Mutating a nanobody against a FeoA-like domain

The target is a ferrous iron transporter FeoA-like domain-containing protein from Bacillota: MSLSEIQIGQEATVRKIDLNLQTMHRLRALGMLEGTKVKVIQKKKNGTLVINLRGTRFALGKQISQNIEVSV

The starting nanobody, numbered sequentially along its chain, is: QVQLAETGGGLVQPGGARTLSCAASESVSSFLIMGWYRQAPGKPRELVAEINIFGDTNYGDSLKGRFTISRDNAANTVNLQMNNLAPEDTALYYCNAARFRDDNILDYWGQGTQVTVSS

Predicted structure:
């Protein structure tokens, strides 16, 4: 399932990132790797997700979050 | 408008050391990742070092152990310490900062500072 499908307040584990090389590099450099836990804090009307990664919150657009495979 | 300004370049002897500094027009802690890249004439741009908002660092494969990146929040800079410099380290060194904006990664680049290691 994708990160975009995770419910608000739910924690998910990253399994695969299927994005262009530049975006994947940036996410991996931020520590988003297979096995990394992220929590969905908020979903905005335009599909943007606010996630928590290691205590830092930041927003990911729907095109990015749809291509991050996760497990619960 | 985000501006990044590199300092510390110049001519250096082989085996020498040099510290590059990148000052940002915004707080360096407002970016998720900051880093240094370099490009020699006729070669692709390559990662030298990067540091994320958590303090984790990554280095280019051939640069490990000689170069160290650090963030100085008090000075509002990201610094690159370069040791044991060799002619192959001659390049234009660019500061980079990145943040996420929805589906985009916004990258900001400095103008670059030249490091030249004499043969």

Nothing here was measured, and every structure and outcome is a computed prediction.

The first mutant, Ile33Gln in CDR1, comes out far behind the starting sequence in the prediction. Ile33 rests against Arg26 and Ala29 on a target helix. Glutamine hydrogen bonds to Arg26 but gives up that packing, which suggests that a nonpolar fit matters more here than an added polar bond.

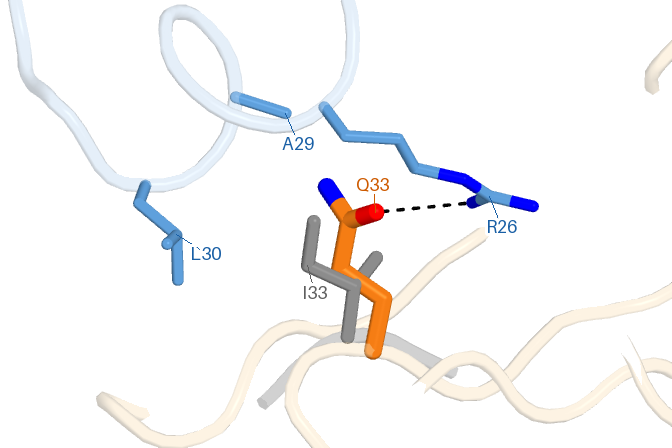
Ile33Gln beside target Arg26, Ala29 and Leu30, with the old side chain gray, the new one orange and the target's residues blue. Here and below, any dashes link polar atoms that lie close in one sampled model; the description keeps to bonds found in a majority of the models.

Glu50Gln in CDR2 with Asp102Ile in CDR3 comes out behind. Glu50 hydrogen bonds to target His25 and pairs with Arg26, and neutral glutamine does neither. Ile102 keeps the backbone bond to target Gly61 but loses the aspartate's bond to Thr48. Either loss could be responsible.

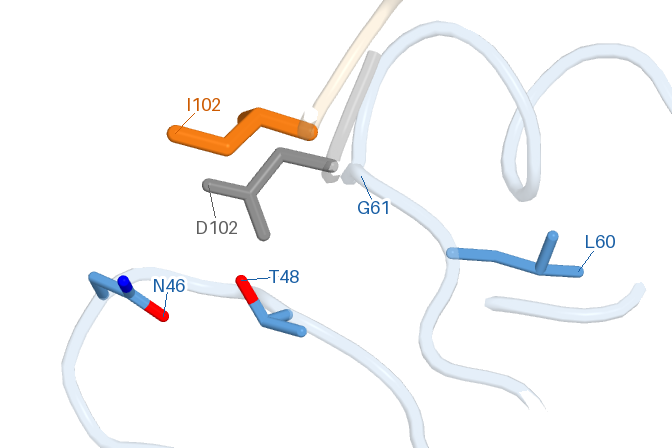
Asp102Ile with target Asn46, Thr48, Leu60 and Gly61.

The prediction also puts Asp103Thr behind. This CDR3 aspartate hydrogen bonds to the backbone of target Lys62, Gln63 and Ile64, at the start of a helix, where exposed amides welcome a negative charge. Threonine only grazes the site and neighbouring Asp102 loses its bonds too, so Asp103 probably anchors the loop.

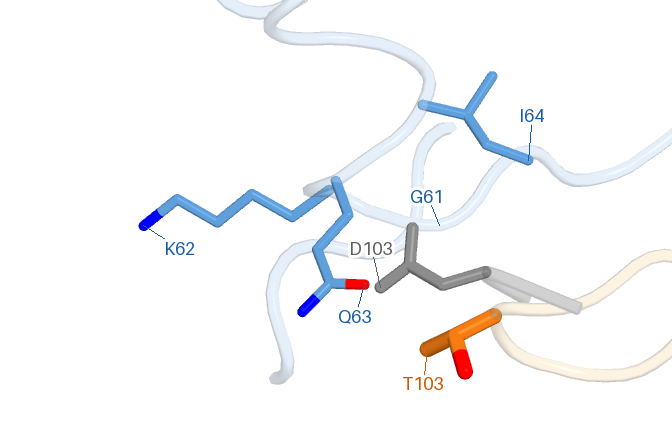
Asp103Thr with target Gly61, Lys62, Gln63 and Ile64.

Phe54Tyr and Asn58Gly in CDR2, with Asn96Gln in CDR3, come out ahead and give the new parent sequence. Tyrosine keeps the ring against target Leu30, Arg54 and Thr56 and adds a hydrogen bond to the Leu53 backbone. Gly58 gives up only a marginal contact with target Ala29. Gln96 loses the asparagine's bond to target Arg26, and the binder's Glu50 loses its salt bridge there. The tyrosine bond may help, but no one mutation can take the credit.

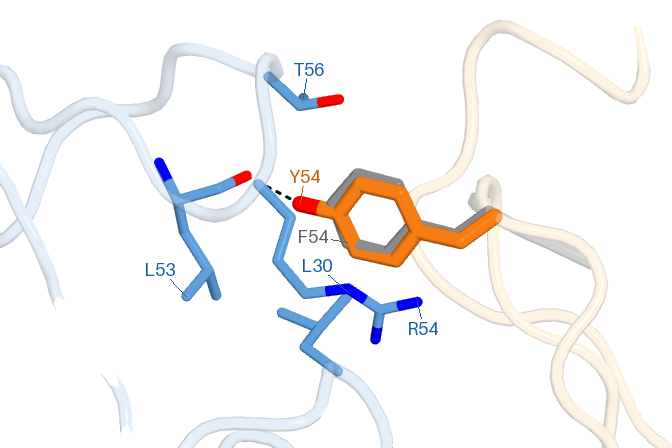
Phe54Tyr with target Leu30, Leu53, Arg54 and Thr56.

With Leu32Ile in CDR1, the mutant moves ahead in the prediction and is carried forward. Both isomers contact target Leu30 and Phe58, but the binder's Ile53 now joins them on that patch, and Ile105 reaches target Leu27. Branching nearer the backbone may seat the surrounding loops more snugly.

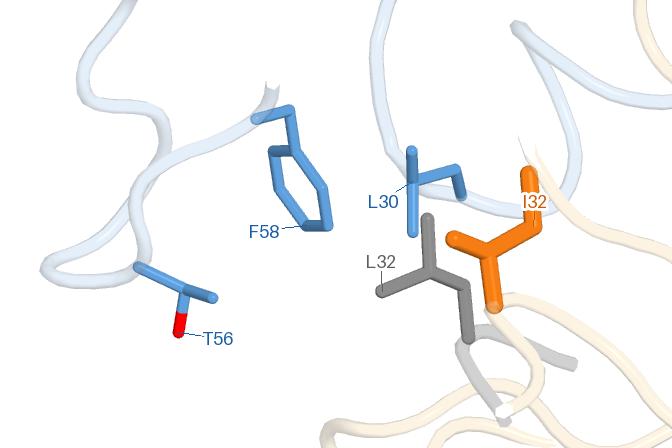
Leu32Ile with target Leu30, Thr56 and Phe58.

Tyr54Val with Asn104Val falls far behind, and the model cannot place the nanobody reliably. In the parent sequence Tyr54 bonds to the target's Leu53 backbone and lies across Arg54, Thr56 and Phe58, while Asn104 only brushes Ile64. Losing the ring is the likelier cause, though this pair cannot establish that.

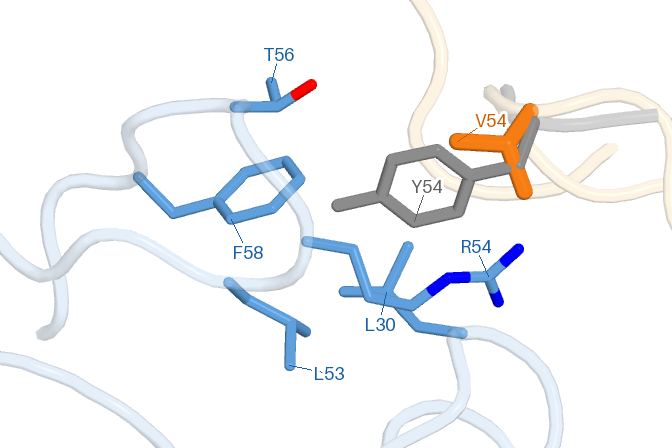
Tyr54Val, laid onto the parent's pose, with target Leu30, Leu53, Arg54, Thr56 and Phe58.

Ile33Lys comes out far behind, with no dependable docking arrangement. Isoleucine lies against target Arg26 and Ala29, and a long, positively charged replacement would plausibly both spoil that fit and repel the arginine.

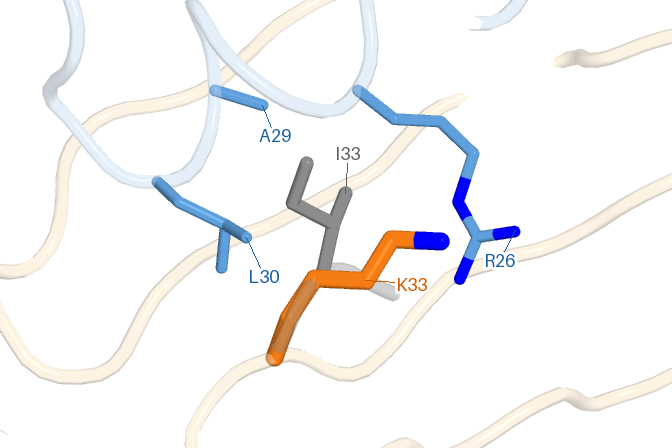
Ile33Lys with target Arg26, Ala29 and Leu30.

Ile33Met lands behind the parent sequence. Methionine keeps the contact with target Ala29 but not Arg26, and the binder's Ile53 slips off target Leu30 and Thr56. Being nonpolar is apparently not enough, and a compact, branched shape may matter too.

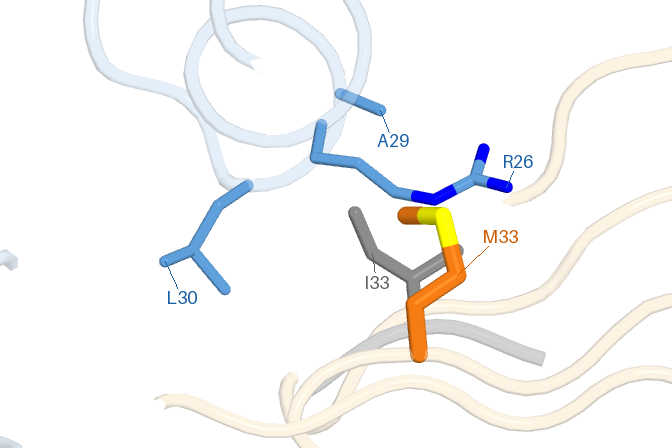
Ile33Met with target Arg26, Ala29 and Leu30.

Ile33Val with Tyr54Phe comes out ahead, and both mutations enter the parent sequence. Valine retains contact only with target Ala29. Phenylalanine surrenders the hydroxyl's backbone bond but nestles among target Leu30, Leu53, Arg54, Thr56 and Phe58. That bond is evidently dispensable in this setting. Broader ring packing could explain the gain, but the mutations are not separated.

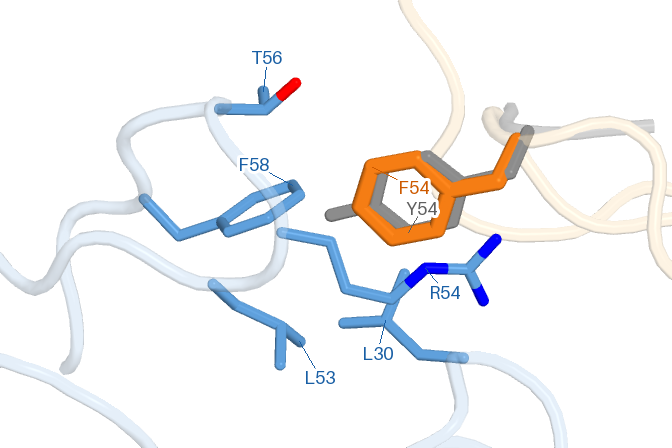
Tyr54Phe with target Leu30, Leu53, Arg54, Thr56 and Phe58.

Ile32Val drops far behind in the prediction. Shorter by a carbon, valine still meets target Phe58 but no longer reaches Leu30, and the binder's Phe100 loses target Ile64. The position seems to need length as well as branching.

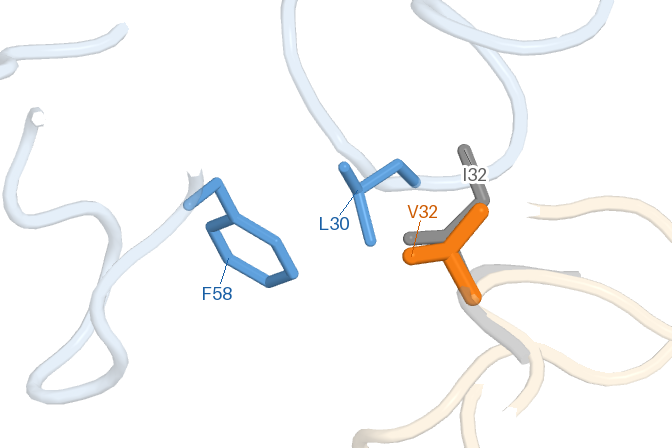
Ile32Val with target Leu30 and Phe58.

Val33Phe comes out behind. The ring touches more of the target helix, adding Arg26 and Leu30 to Ala29, but the binder's framework Tyr37 loses its hydrogen bond to Arg26 and Glu50 loses its hold on His25. The extra bulk probably pushes these polar partners apart.

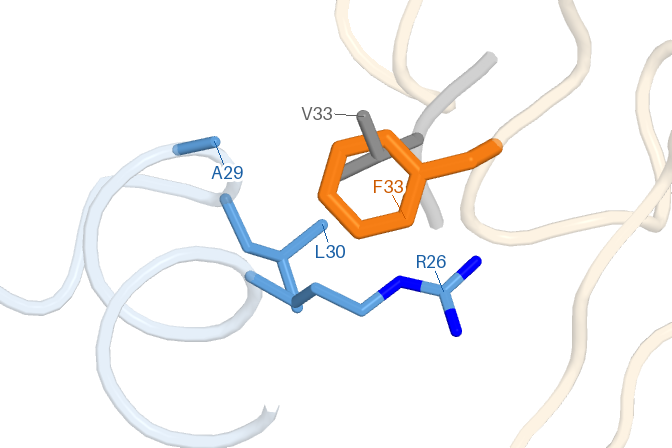
Val33Phe with target Arg26, Ala29 and Leu30.

For Phe54Tyr, Phe100Leu and Ile105Phe together, the prediction is far behind the parent sequence. Tyr54 regains its bond to the target's Leu53 backbone, and Phe105 meets the same Thr23, Arg26 and Leu27 as isoleucine. The clearest loss is at CDR3 position 100, where phenylalanine spans target Leu27, Leu30, Phe58, Leu60 and Ile64 and leucine merely skims the surface. An underfilled hydrophobic site is a reasonable suspect, although the other mutations may contribute.

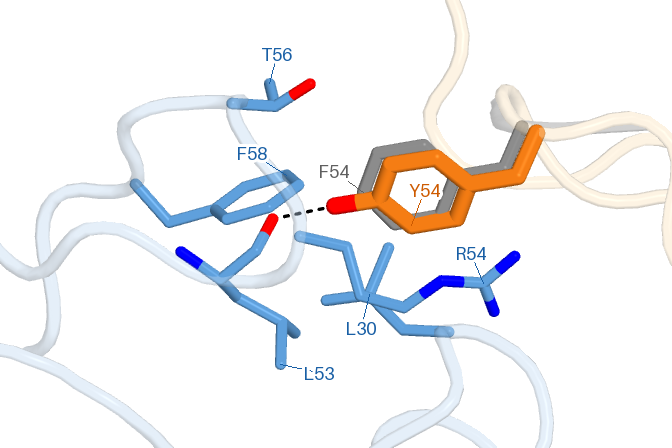
Phe54Tyr with target Leu30, Leu53, Arg54, Thr56 and Phe58.

Asn52Trp, Phe54Ser and Asp56Glu, all in CDR2, leave the mutant far behind and without a trustworthy placement. In the parent sequence Asn52 hydrogen bonds to the backbone of target Ala29 and Leu30, and Asp56 forms a salt bridge with Arg54. Tryptophan may crowd the helix end, while serine cannot cover the surface under Phe54. The individual effects are unresolved.

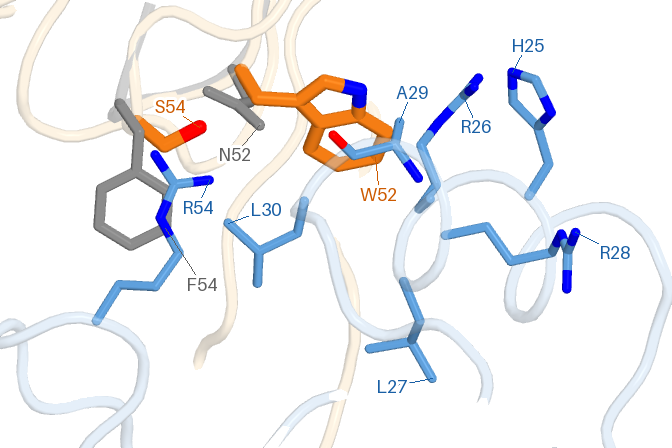
Asn52Trp and Phe54Ser, laid onto the parent's pose, with the target stretch from His25 to Leu30 and with Arg54.

Asp56Glu with Phe100Leu comes out behind. Glutamate preserves the salt bridge to target Arg54, whereas leucine keeps Phe58 and Leu60 but loses Leu27, Leu30 and Ile64. This again points toward a need for the larger ring at position 100, though Phe100Leu is not tested alone.

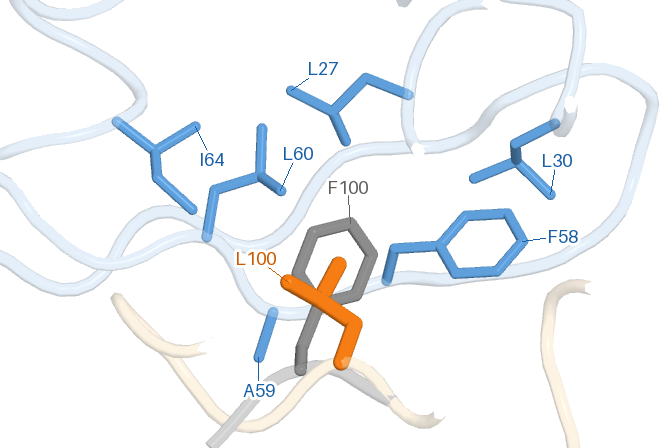
Phe100Leu with target Leu27, Leu30, Phe58, Ala59, Leu60 and Ile64.

The reversion Ile32Leu puts the mutant behind. In this background leucine contacts target Arg26 instead of Leu30 and Phe58. The two side chains are the same size, so isoleucine's advantage presumably lies in its shape.

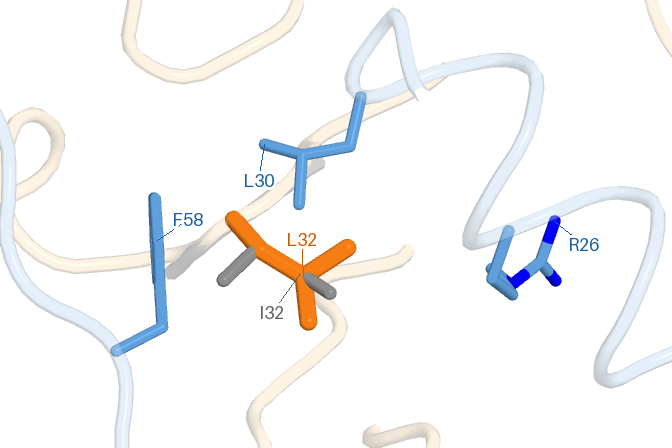
Ile32Leu with target Arg26, Leu30 and Phe58.

Phe54Ile comes out far behind, and no convincing complex is predicted. Isoleucine is hydrophobic but lacks the flat face that phenylalanine spreads between target Leu30 and the Leu53 to Phe58 segment. As a lone mutation, it is good evidence that this site wants an aromatic ring.

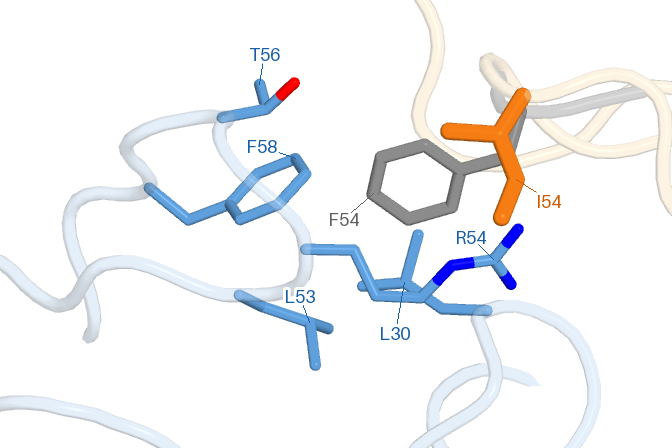
Phe54Ile, laid onto the parent's pose, with target Leu30, Leu53, Arg54, Thr56 and Phe58.

Ala98Gly with Asp107Trp, both in CDR3, ends up far behind, its position on the target uncertain. Ala98 hardly meets target Arg26, but Asp107 forms a salt bridge with it. Tryptophan removes that charge and adds bulk, and glycine may loosen the loop, so either could be at fault.

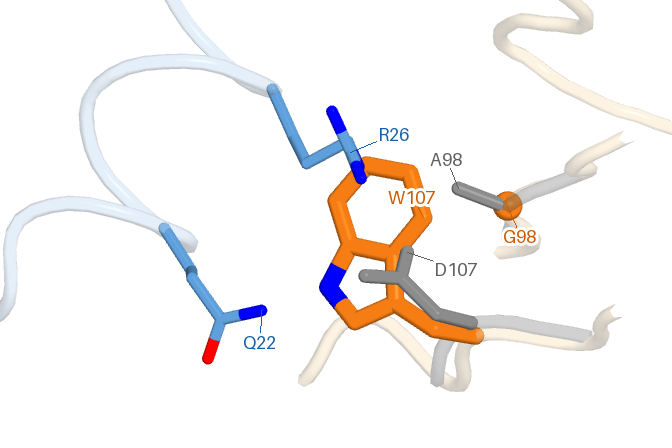
Asp107Trp and Ala98Gly, laid onto the parent's pose, with target Gln22 and Arg26.

The best design carries Leu32Ile, Ile33Val, Asn58Gly and Asn96Gln, with Phe54 restored. It comes out far ahead of the start in the prediction, and its interface is modelled with confidence.

Its sequence is: QVQLAETGGGLVQPGGARTLSCAASESVSSFIVMGWYRQAPGKPRELVAEINIFGDTGYGDSLKGRFTISRDNAANTVNLQMNNLAPEDTALYYCQAARFRDDNILDYWGQGTQVTVSS

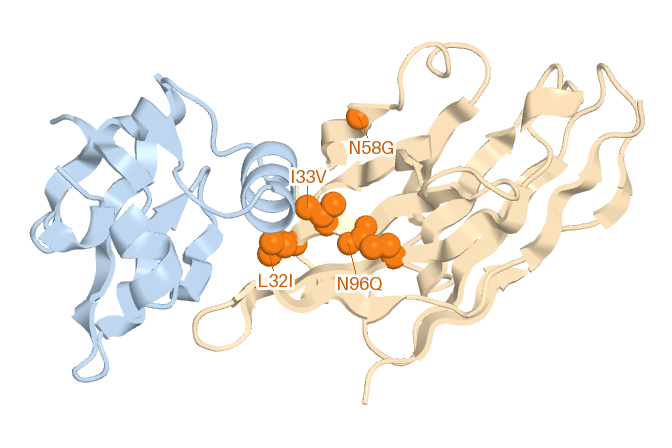
The whole final complex, with the target pale blue, the binder pale orange and the side chains that differ from the start as orange spheres.

Against this target, the predictions favor well-fitted hydrophobic side chains around its Leu30 and Phe58. The binder does best with isoleucine at 32, an aromatic ring at 54 and, on less direct evidence, phenylalanine at 100. Position 33, facing target Ala29, suits a compact branched residue, valine or isoleucine.

Around that core, the predictions favor keeping the binder's polar contacts: Asp103 at the helix beginning with target Lys62, Asp107 and Tyr37 at Arg26, Glu50 at His25, Asn52 at the Ala29 and Leu30 backbone, and an acid at 56 opposite Arg54. Of these, only Asp103 is tested by a lone mutation. The changes to avoid are long, bulky or polar side chains at 33, a shorter one at 32, loss of the ring at 54 or 100, and removal of the negative charges that meet the target's Arg26 and its exposed helix amides.